Q: Which surface of the target does this nanobody cover?

A: The target is CymR, a helix-turn-helix transcriptional regulator from a Bacillota bacterium. The starting nanobody covers a largely hydrophobic patch on two helices near the N-terminus, edged by acidic and polar side chains. All structures and effects discussed here come from computation, and none is an experimental measurement.

Q: Here are the two chains, each numbered sequentially, with no antibody numbering scheme.

Target: MKFSTRSEYGLRAMVVLAGIEDATPVSLRQIASLEQISEQYLEQIFMDLKKAELVQSIRGAYGGYLLARDASEISIRQILEVLEGPIFHCECLGKDGEQPSCSFKEEPCIVQVVWRRLQDGMDHILEGMNLRDLQQGKYL

Starting nanobody: EVKLVESGGGLVQPGGSLRLSCAASGSLFSFFNMGWYRQTPGKQRDLVADITSKGTTNYGDSVKGRFTISRDNTKNTVYLQMNSLKPEDTAVYYCYGAFLRLYEYWGQGTQVTVSS

Modelled complex:
């Protein structure tokens, strides 16, 4: 299983925000410079993080972004859920050849249970991790 | 883009002094941990000195009492004052910056040669 480049850069950006101890807003230009990626790419990431209320924007010439709450109150699961979206899908047939098998499968689905268990396990691990501890290197 | 540019290297007699400077471009310098490493041909880079974002310093054993690291956050610059230089201090000196154990940056290095 691979996490996207979007999730890698988004998680890195959240760690940057957690590491700014004096509550100074950080601009996307500053983060883009550190990560050596386009500011426009980060704008897309931060739009979703803001919509999920993980970051807040500060307007003005000295504006930028801050975490929306203390880094210890932000789980890694919350961050990755925003950045990856649904990790697992029902892999029934596609919409253009839509099969009633997804809608008419018996419960529980024998094959689907594998993905559900994997998802639950990952959620458990990631919910036990928070942004402050990650930023401080606790999980190394 | 974060860049680190060293200056102040050169040739000096044993017992002499040099001051190395490292100018950092880019943002968030005041949050970086900065340092100096040195390397002789065929060997790994060795820590000379580092200074945290809060000003706490650390020195390699072979340079304690002779070298002083300092930083000026208003000029985005780190300094290494090297006194009582010895021939074994001859090396390429690299400026190093790190942020959050996530971003690492190195300068291109400046040669210091201590010789008669």
């Amino acid at each position: 299983m691979k996490f996207s480049t979007r999730s890698e850069y988004g998680l890195r950006a959240m760690v940057v925000l957690a590491g700014i101890e004096d509550a100074t807003p950080v601009s996307l230009r500053q983060i883009a410079s550190l990560e050596q990626i386009s500011e426009q790419y980060l704008e897309q990431i931060f739009m979703d993080l803001k919509k999920a209320e993980l970051v807040q924007s500060i307007r003005g010439a000295y504006g930028g972004y801050l975490l929306a709450r203390d880094a210890s109150e932000i789980s890694i699961r919350q961050i990755l859920e925003v950045l990856e979206g649904p990790i697992f899908h029902c892999e029934c047939l596609g919409k253009d050849g839509e099969q009633p098998s997804c809608s008419f499968k018996e419960e529980p689905c024998i094959v689907q249970v594998v993905w559900r268990r994997l998802q639950d396990g990952m959620d458990h691990i990631l919910e036990g991790m928070n942004l402050r501890d990650l930023q401080q290197g606790k999980y190394l | 883009e974060v860049k680190l540019v060293e200056s102040g290297g050169g040739l000096v007699q044993p017992g002499g002094s040099l001051r190395l400077s490292c100018a950092a471009s880019g943002s968030l310098f005041s949050f970086f941990n900065m340092g100096w490493y040195r390397q002789t041909p065929g060997k790994q880079r060795d820590l000379v000195a580092d200074i945290t974002s809060k000003g706490t310093t650390n020195y390699g054993d072979s340079v304690k009492g002779r070298f002083t690291i300092s930083r000026d956050n208003t000029k985005n610059t780190v300094y290494l004052q090297m006194n009582s230089l010895k021939p074994e201090d001859t090396a390429v000196y690299y400026c190093y910056g790190a942020f959050l154990r996530l971003y690492e940056y190195w300068g291109q290095g400046t040669q210091v040669t201590v010789s008669s």

How do they meet?

A: The binder's CDR1 rests L28 and F32 on target L34, and F31 on target I20 and D22. From CDR3, F99, L100, L102 and Y103 spread over a patch that includes target V15, V16, G19, I20 and L34. Binder K54, in CDR2, forms a salt bridge with target E21.

Q: What happens with F32I+L100D, in CDR1 and CDR3?

A: The pair is predicted to destabilize the complex severely. Binder F32 originally lies against target L34, and L100 against target V15, V16 and G19, but the variant has no reliable placement. Burying an aspartate on that nonpolar patch is plausibly costly, although the two effects cannot be separated. The starting design remains the current lead.

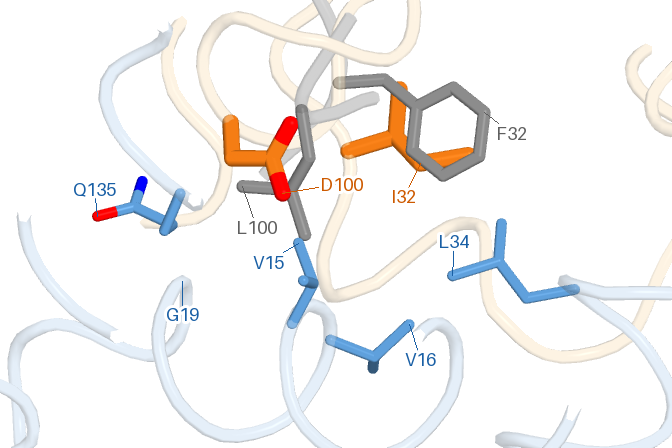
F32I+L100D is shown with target V15, V16, G19, L34 and Q135, with old side chains gray, new ones orange and target residues blue. Each close-up shows one of several predicted models, with close polar atoms joined by dashes; the description keeps to bonds found in a majority of the models.

Q: And L100G on its own?

A: Predicted affinity rises, and this becomes the current lead. Glycine gives up the leucine's packing and only grazes target Q135, while binder L102 loses target R12 and V15. Meanwhile, binder E1 gains main-chain hydrogen bonds with target S33 and L34 and packs against Q36. Removing bulk may let the nanobody settle differently, with the benefit appearing elsewhere in the interface.

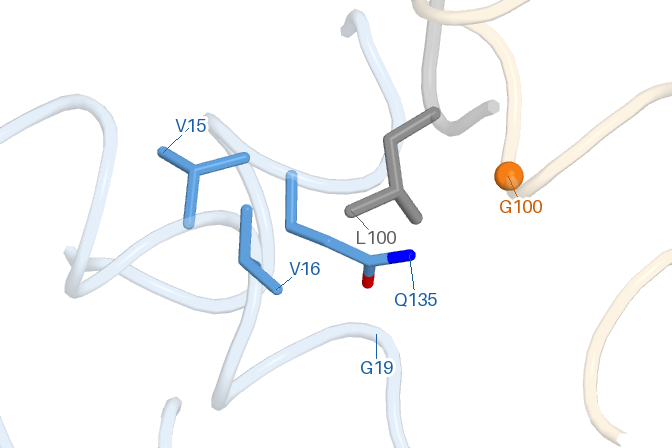
L100G is shown beside target V15, V16, G19 and Q135.

Q: How does F32M+K54Q fare?

A: It is predicted to weaken binding greatly. In the current lead, binder F32 only brushes target L34, and K54 pairs with target E21. Neutral glutamine cannot keep that salt bridge, and methionine replaces a rigid ring with a flexible chain. Either could matter, and no dependable bound structure emerges to distinguish them.

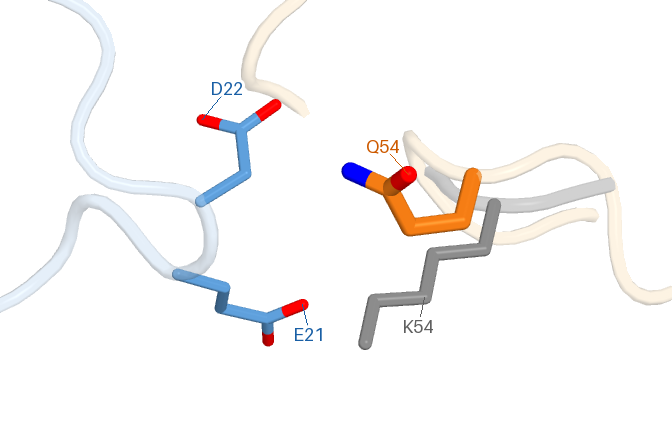
K54Q is shown near target E21 and D22.

Q: What about the single substitution F32Y?

A: Predicted affinity falls sharply. One added hydroxyl leaves the nanobody without a convincing binding position, which the phenylalanine's light contact with target L34 does not explain. The ring may help shape the binder's loops in a space that suits a polar group poorly.

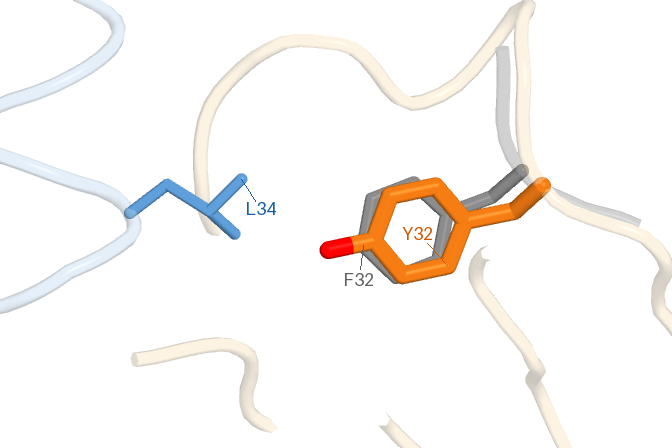
F32Y is shown next to target L34.

Q: What does G26N do at the start of CDR1?

A: It is predicted to be deleterious. Glycine skims target S33, and asparagine adds only a faint contact with target L34. Nearby, binder S27 loses its packing on target Q30 and changes how it hydrogen-bonds to that residue, while binder E1 loses its backbone bond to target L34. Glycine may allow a loop shape that supports these neighbors.

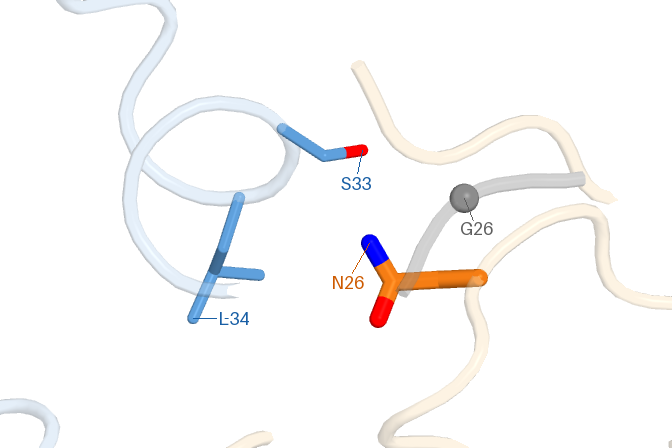
G26N is shown with target S33 and L34.

Q: And K54F in CDR2?

A: This is predicted to destabilize the complex strongly. Phenylalanine cannot replace the lysine's salt bridge to target E21, and the variant cannot be placed with confidence. Because the substitution stands alone, it suggests that a positive charge suits this acidic edge much better than a hydrophobic ring.

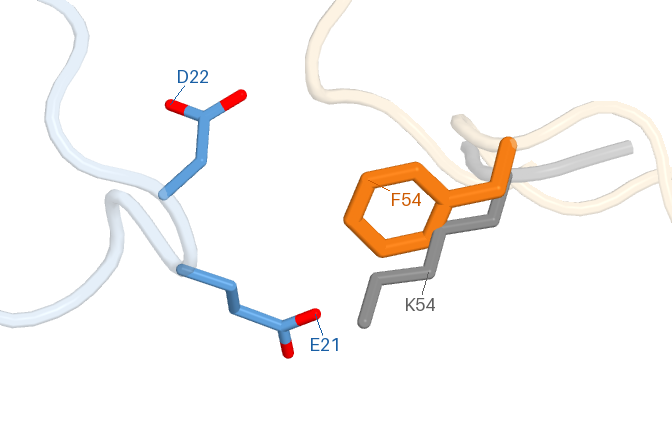
K54F is shown beside target E21 and D22.

Q: What comes of G26A+L28P+R101F+Y103W?

A: Together they are predicted to weaken binding, so the current lead still carries only L100G. Binder F101 trades the arginine's hydrogen bond to the target Q136 backbone for packing on target Q135, Q136, G137 and L140. W103 keeps the hydrogen bond to target E35 and adds packing on V15, V16 and L34.

In CDR1, P28 keeps target Q30 and adds L34, but A26 has no steady contact. Binder E1 and S27 each lose a hydrogen bond to the target backbone, as with G26N. A disturbed CDR1 may outweigh the added packing, though no single substitution can be blamed.

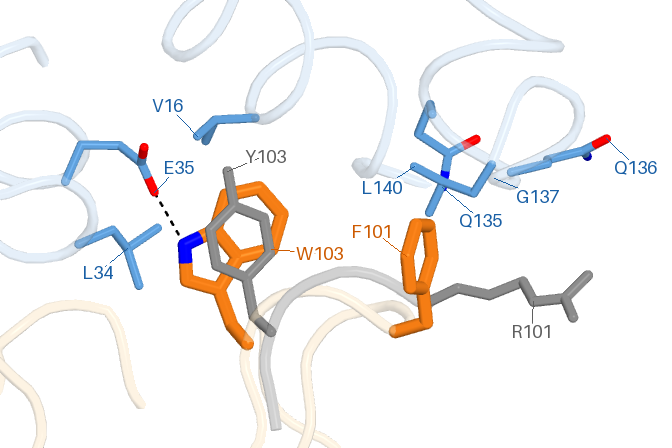
R101F+Y103W is shown with target V16, L34, E35, Q135, Q136, G137 and L140.

Q: How about Y103H alone?

A: It is predicted to strengthen binding and joins L100G in the current lead. Like tyrosine, histidine packs against target E35 and hydrogen-bonds to it, and it also rests on target L34. The smaller polar ring may fit better where the hydrophobic patch meets an acidic residue.

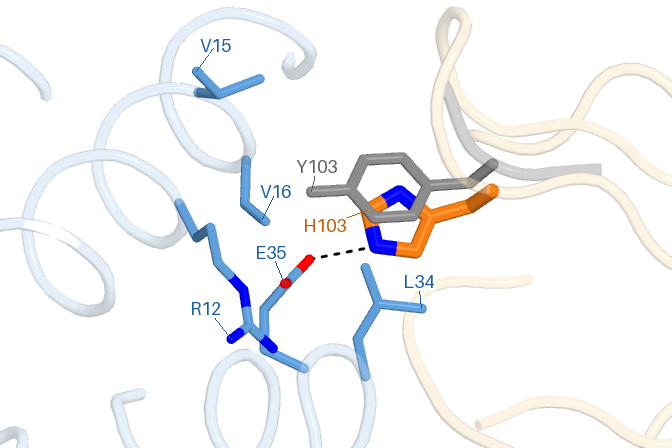
Y103H is shown among target R12, V15, V16, L34 and E35.

Q: What is the effect of R101T?

A: It is predicted to be neutral and is not carried forward. In this background, arginine and threonine both make only glancing contact with target Q135, Q136, G137 and L140. The arginine's length and charge therefore seem to contribute little.

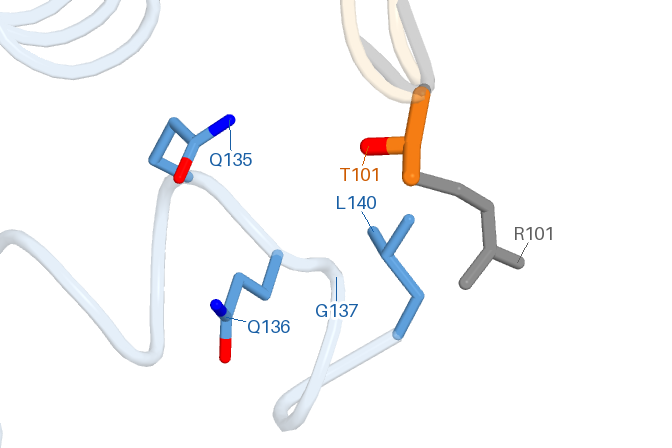
R101T is shown near target Q135, Q136, G137 and L140.

Q: And F99M+R101K, both in CDR3?

A: The pair is predicted to stabilize the complex, and both substitutions enter the current lead. Binder M99 retains target V16 and G19 but gives up I20 and L34, and binder F32 also loses its packing on L34. Where arginine was loosely engaged, K101 packs against target Q136 and G137 and makes a main-chain hydrogen bond with Q135. Binder L102 gains target V15, L134 and L140.

CDR3 appears to shift its grip toward the target's C-terminal end. The new hydrogen bond uses backbone atoms, so it need not reflect a preference for lysine.

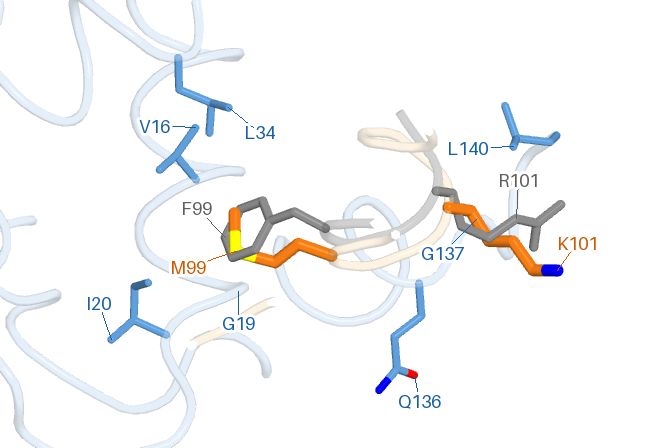
F99M+R101K is shown with target V16, G19, I20, L34, Q136, G137 and L140.

Q: What does L28M do in CDR1?

A: Predicted affinity is essentially unchanged, and the current lead keeps leucine. Both side chains lie against target V26 and Q30, with methionine exchanging target I20 for V16 and L34. Binder S27 rearranges its hydrogen bond to target Q30 and loses packing there. It looks like an even trade.

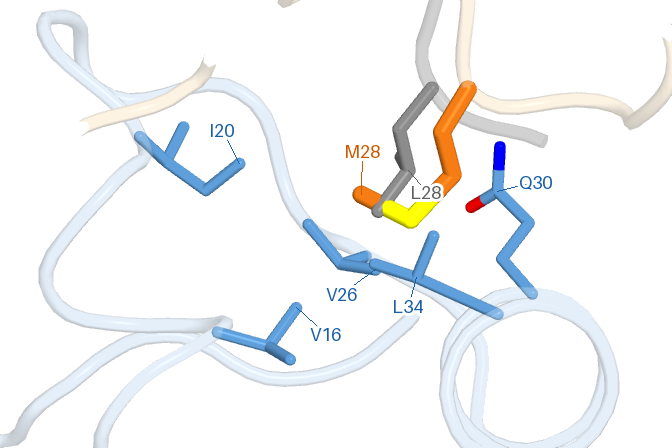
L28M is shown among target V16, I20, V26, Q30 and L34.

Q: What about L28M+M99Y+G100T+L102F?

A: This combination is predicted to be beneficial and becomes the current lead. Binder Y99 keeps the packing on target V16 and G19 and adds hydrogen bonds to the backbone of V16 and I20. T100 packs against target V15 and Q135, where glycine hardly reached Q135. F102 keeps target L134 and L140 and swaps V15 for Q135, while M28 makes the same contacts as it does alone.

Binder F31 and F32 gain packing on target V26 and L34, respectively, although K101 loses its backbone bond. Tyrosine's mix of a flat ring and a polar tip plausibly helps, but the gain belongs to the whole set.

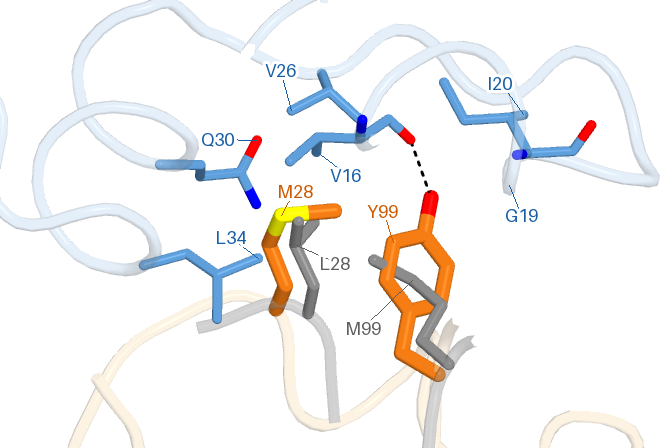
L28M+M99Y is shown with target V16, G19, I20, V26, Q30 and L34.

Q: How does M28Q+Y105F turn out?

A: A large fall in predicted affinity results. In the current lead, binder M28 nestles among target V16, V26, Q30 and L34, while Y105, at the end of CDR3, just brushes L34. The variant yields no trustworthy pose. A polar amide in methionine's mostly nonpolar site is a likely cause, but losing the tyrosine hydroxyl may also count.

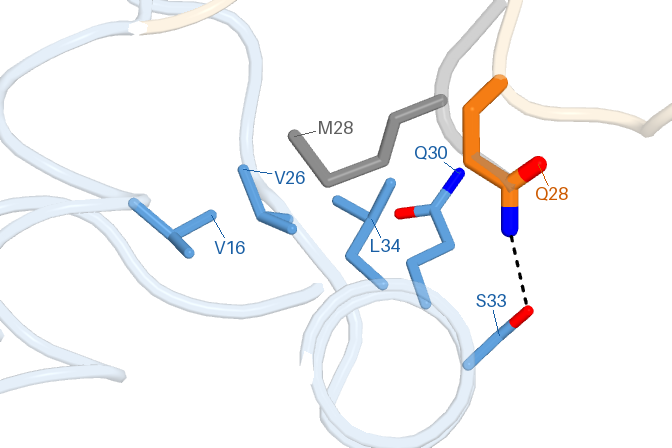
M28Q is shown beside target V16, V26, Q30, S33 and L34.

Q: And M28N+H103K?

A: This variant is predicted to be strongly deleterious. Binder N28 hydrogen-bonds to target S33 and keeps L34, but leaves V16, V26 and Q30. K103 makes no stable contact, despite a charge that could complement target E35, so the histidine's packing and hydrogen bond disappear. Binder E1 also loses its main-chain bonds. New contacts from binder S27 and F31 apparently do not compensate.

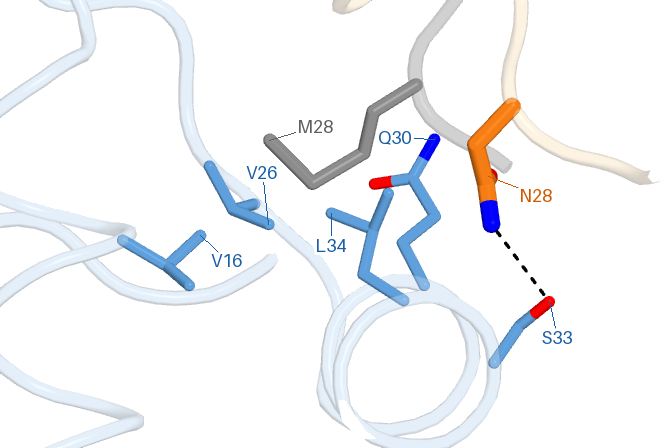
M28N is shown with target V16, V26, Q30, S33 and L34.

Q: What happens with S27N+F32R+Y99S+F102T?

A: It is predicted to weaken binding drastically, and the current lead stands. The variant removes aromatic rings that rest on target L34, on V16 and G19, and on L134, Q135 and L140. It also replaces the serine that hydrogen-bonds to target Q30. No credible bound arrangement remains, plausibly because so much packing surface goes at once.

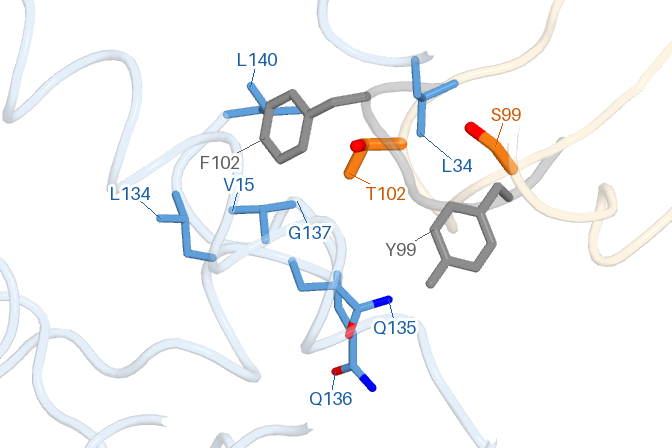
Y99S+F102T is shown with the variant laid onto the earlier design's pose, near target V15, L34, L134, Q135 and L140.

Q: Which design is best overall?

A: It is the one carrying L28M+F99Y+L100T+R101K+L102F+Y103H relative to the start. Its predicted binding is far stronger, and its interface is modelled with confidence.

Final nanobody: EVKLVESGGGLVQPGGSLRLSCAASGSMFSFFNMGWYRQTPGKQRDLVADITSKGTTNYGDSVKGRFTISRDNTKNTVYLQMNSLKPEDTAVYYCYGAYTKFHEYWGQGTQVTVSS

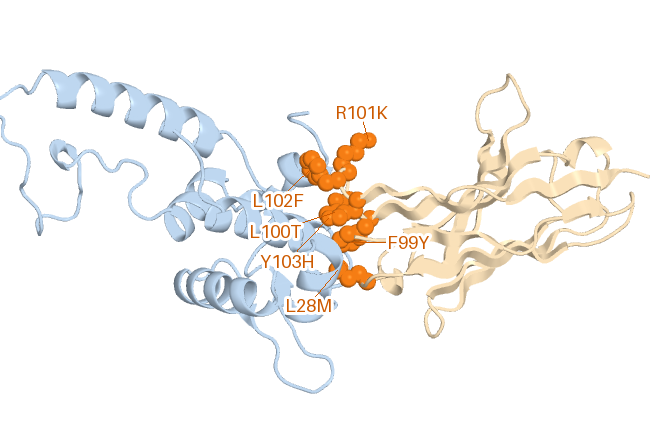
The whole final complex is shown with the target pale blue, the binder pale orange and the side chains that differ from the start as orange spheres.

Q: What does this target want from a binder?

A: The predictions favor hydrophobic cover over the helical patch, with hydrogen bonds around it. In CDR1, that means leucine or methionine at 28, F31 against target T24 and V26, and F32 against target L34. Binder E1 and S27 add hydrogen bonds to the target backbone.

In CDR3, they favor a set that works together: tyrosine at 99 reaching the backbone of target V16 and I20, a small uncharged residue at 100, and K101 and F102 against the target's C-terminal end. Histidine at 103 suits target L34 and E35, and its predicted benefit is seen in isolation.

They also favor keeping binder G26, F32 and K54, although the K54 salt bridge is not among the final contacts. Polar amides at 28, aspartate at 100, lysine at 103 and small polar residues at 99 and 102 look best avoided, with the caution that each appears only alongside other substitutions.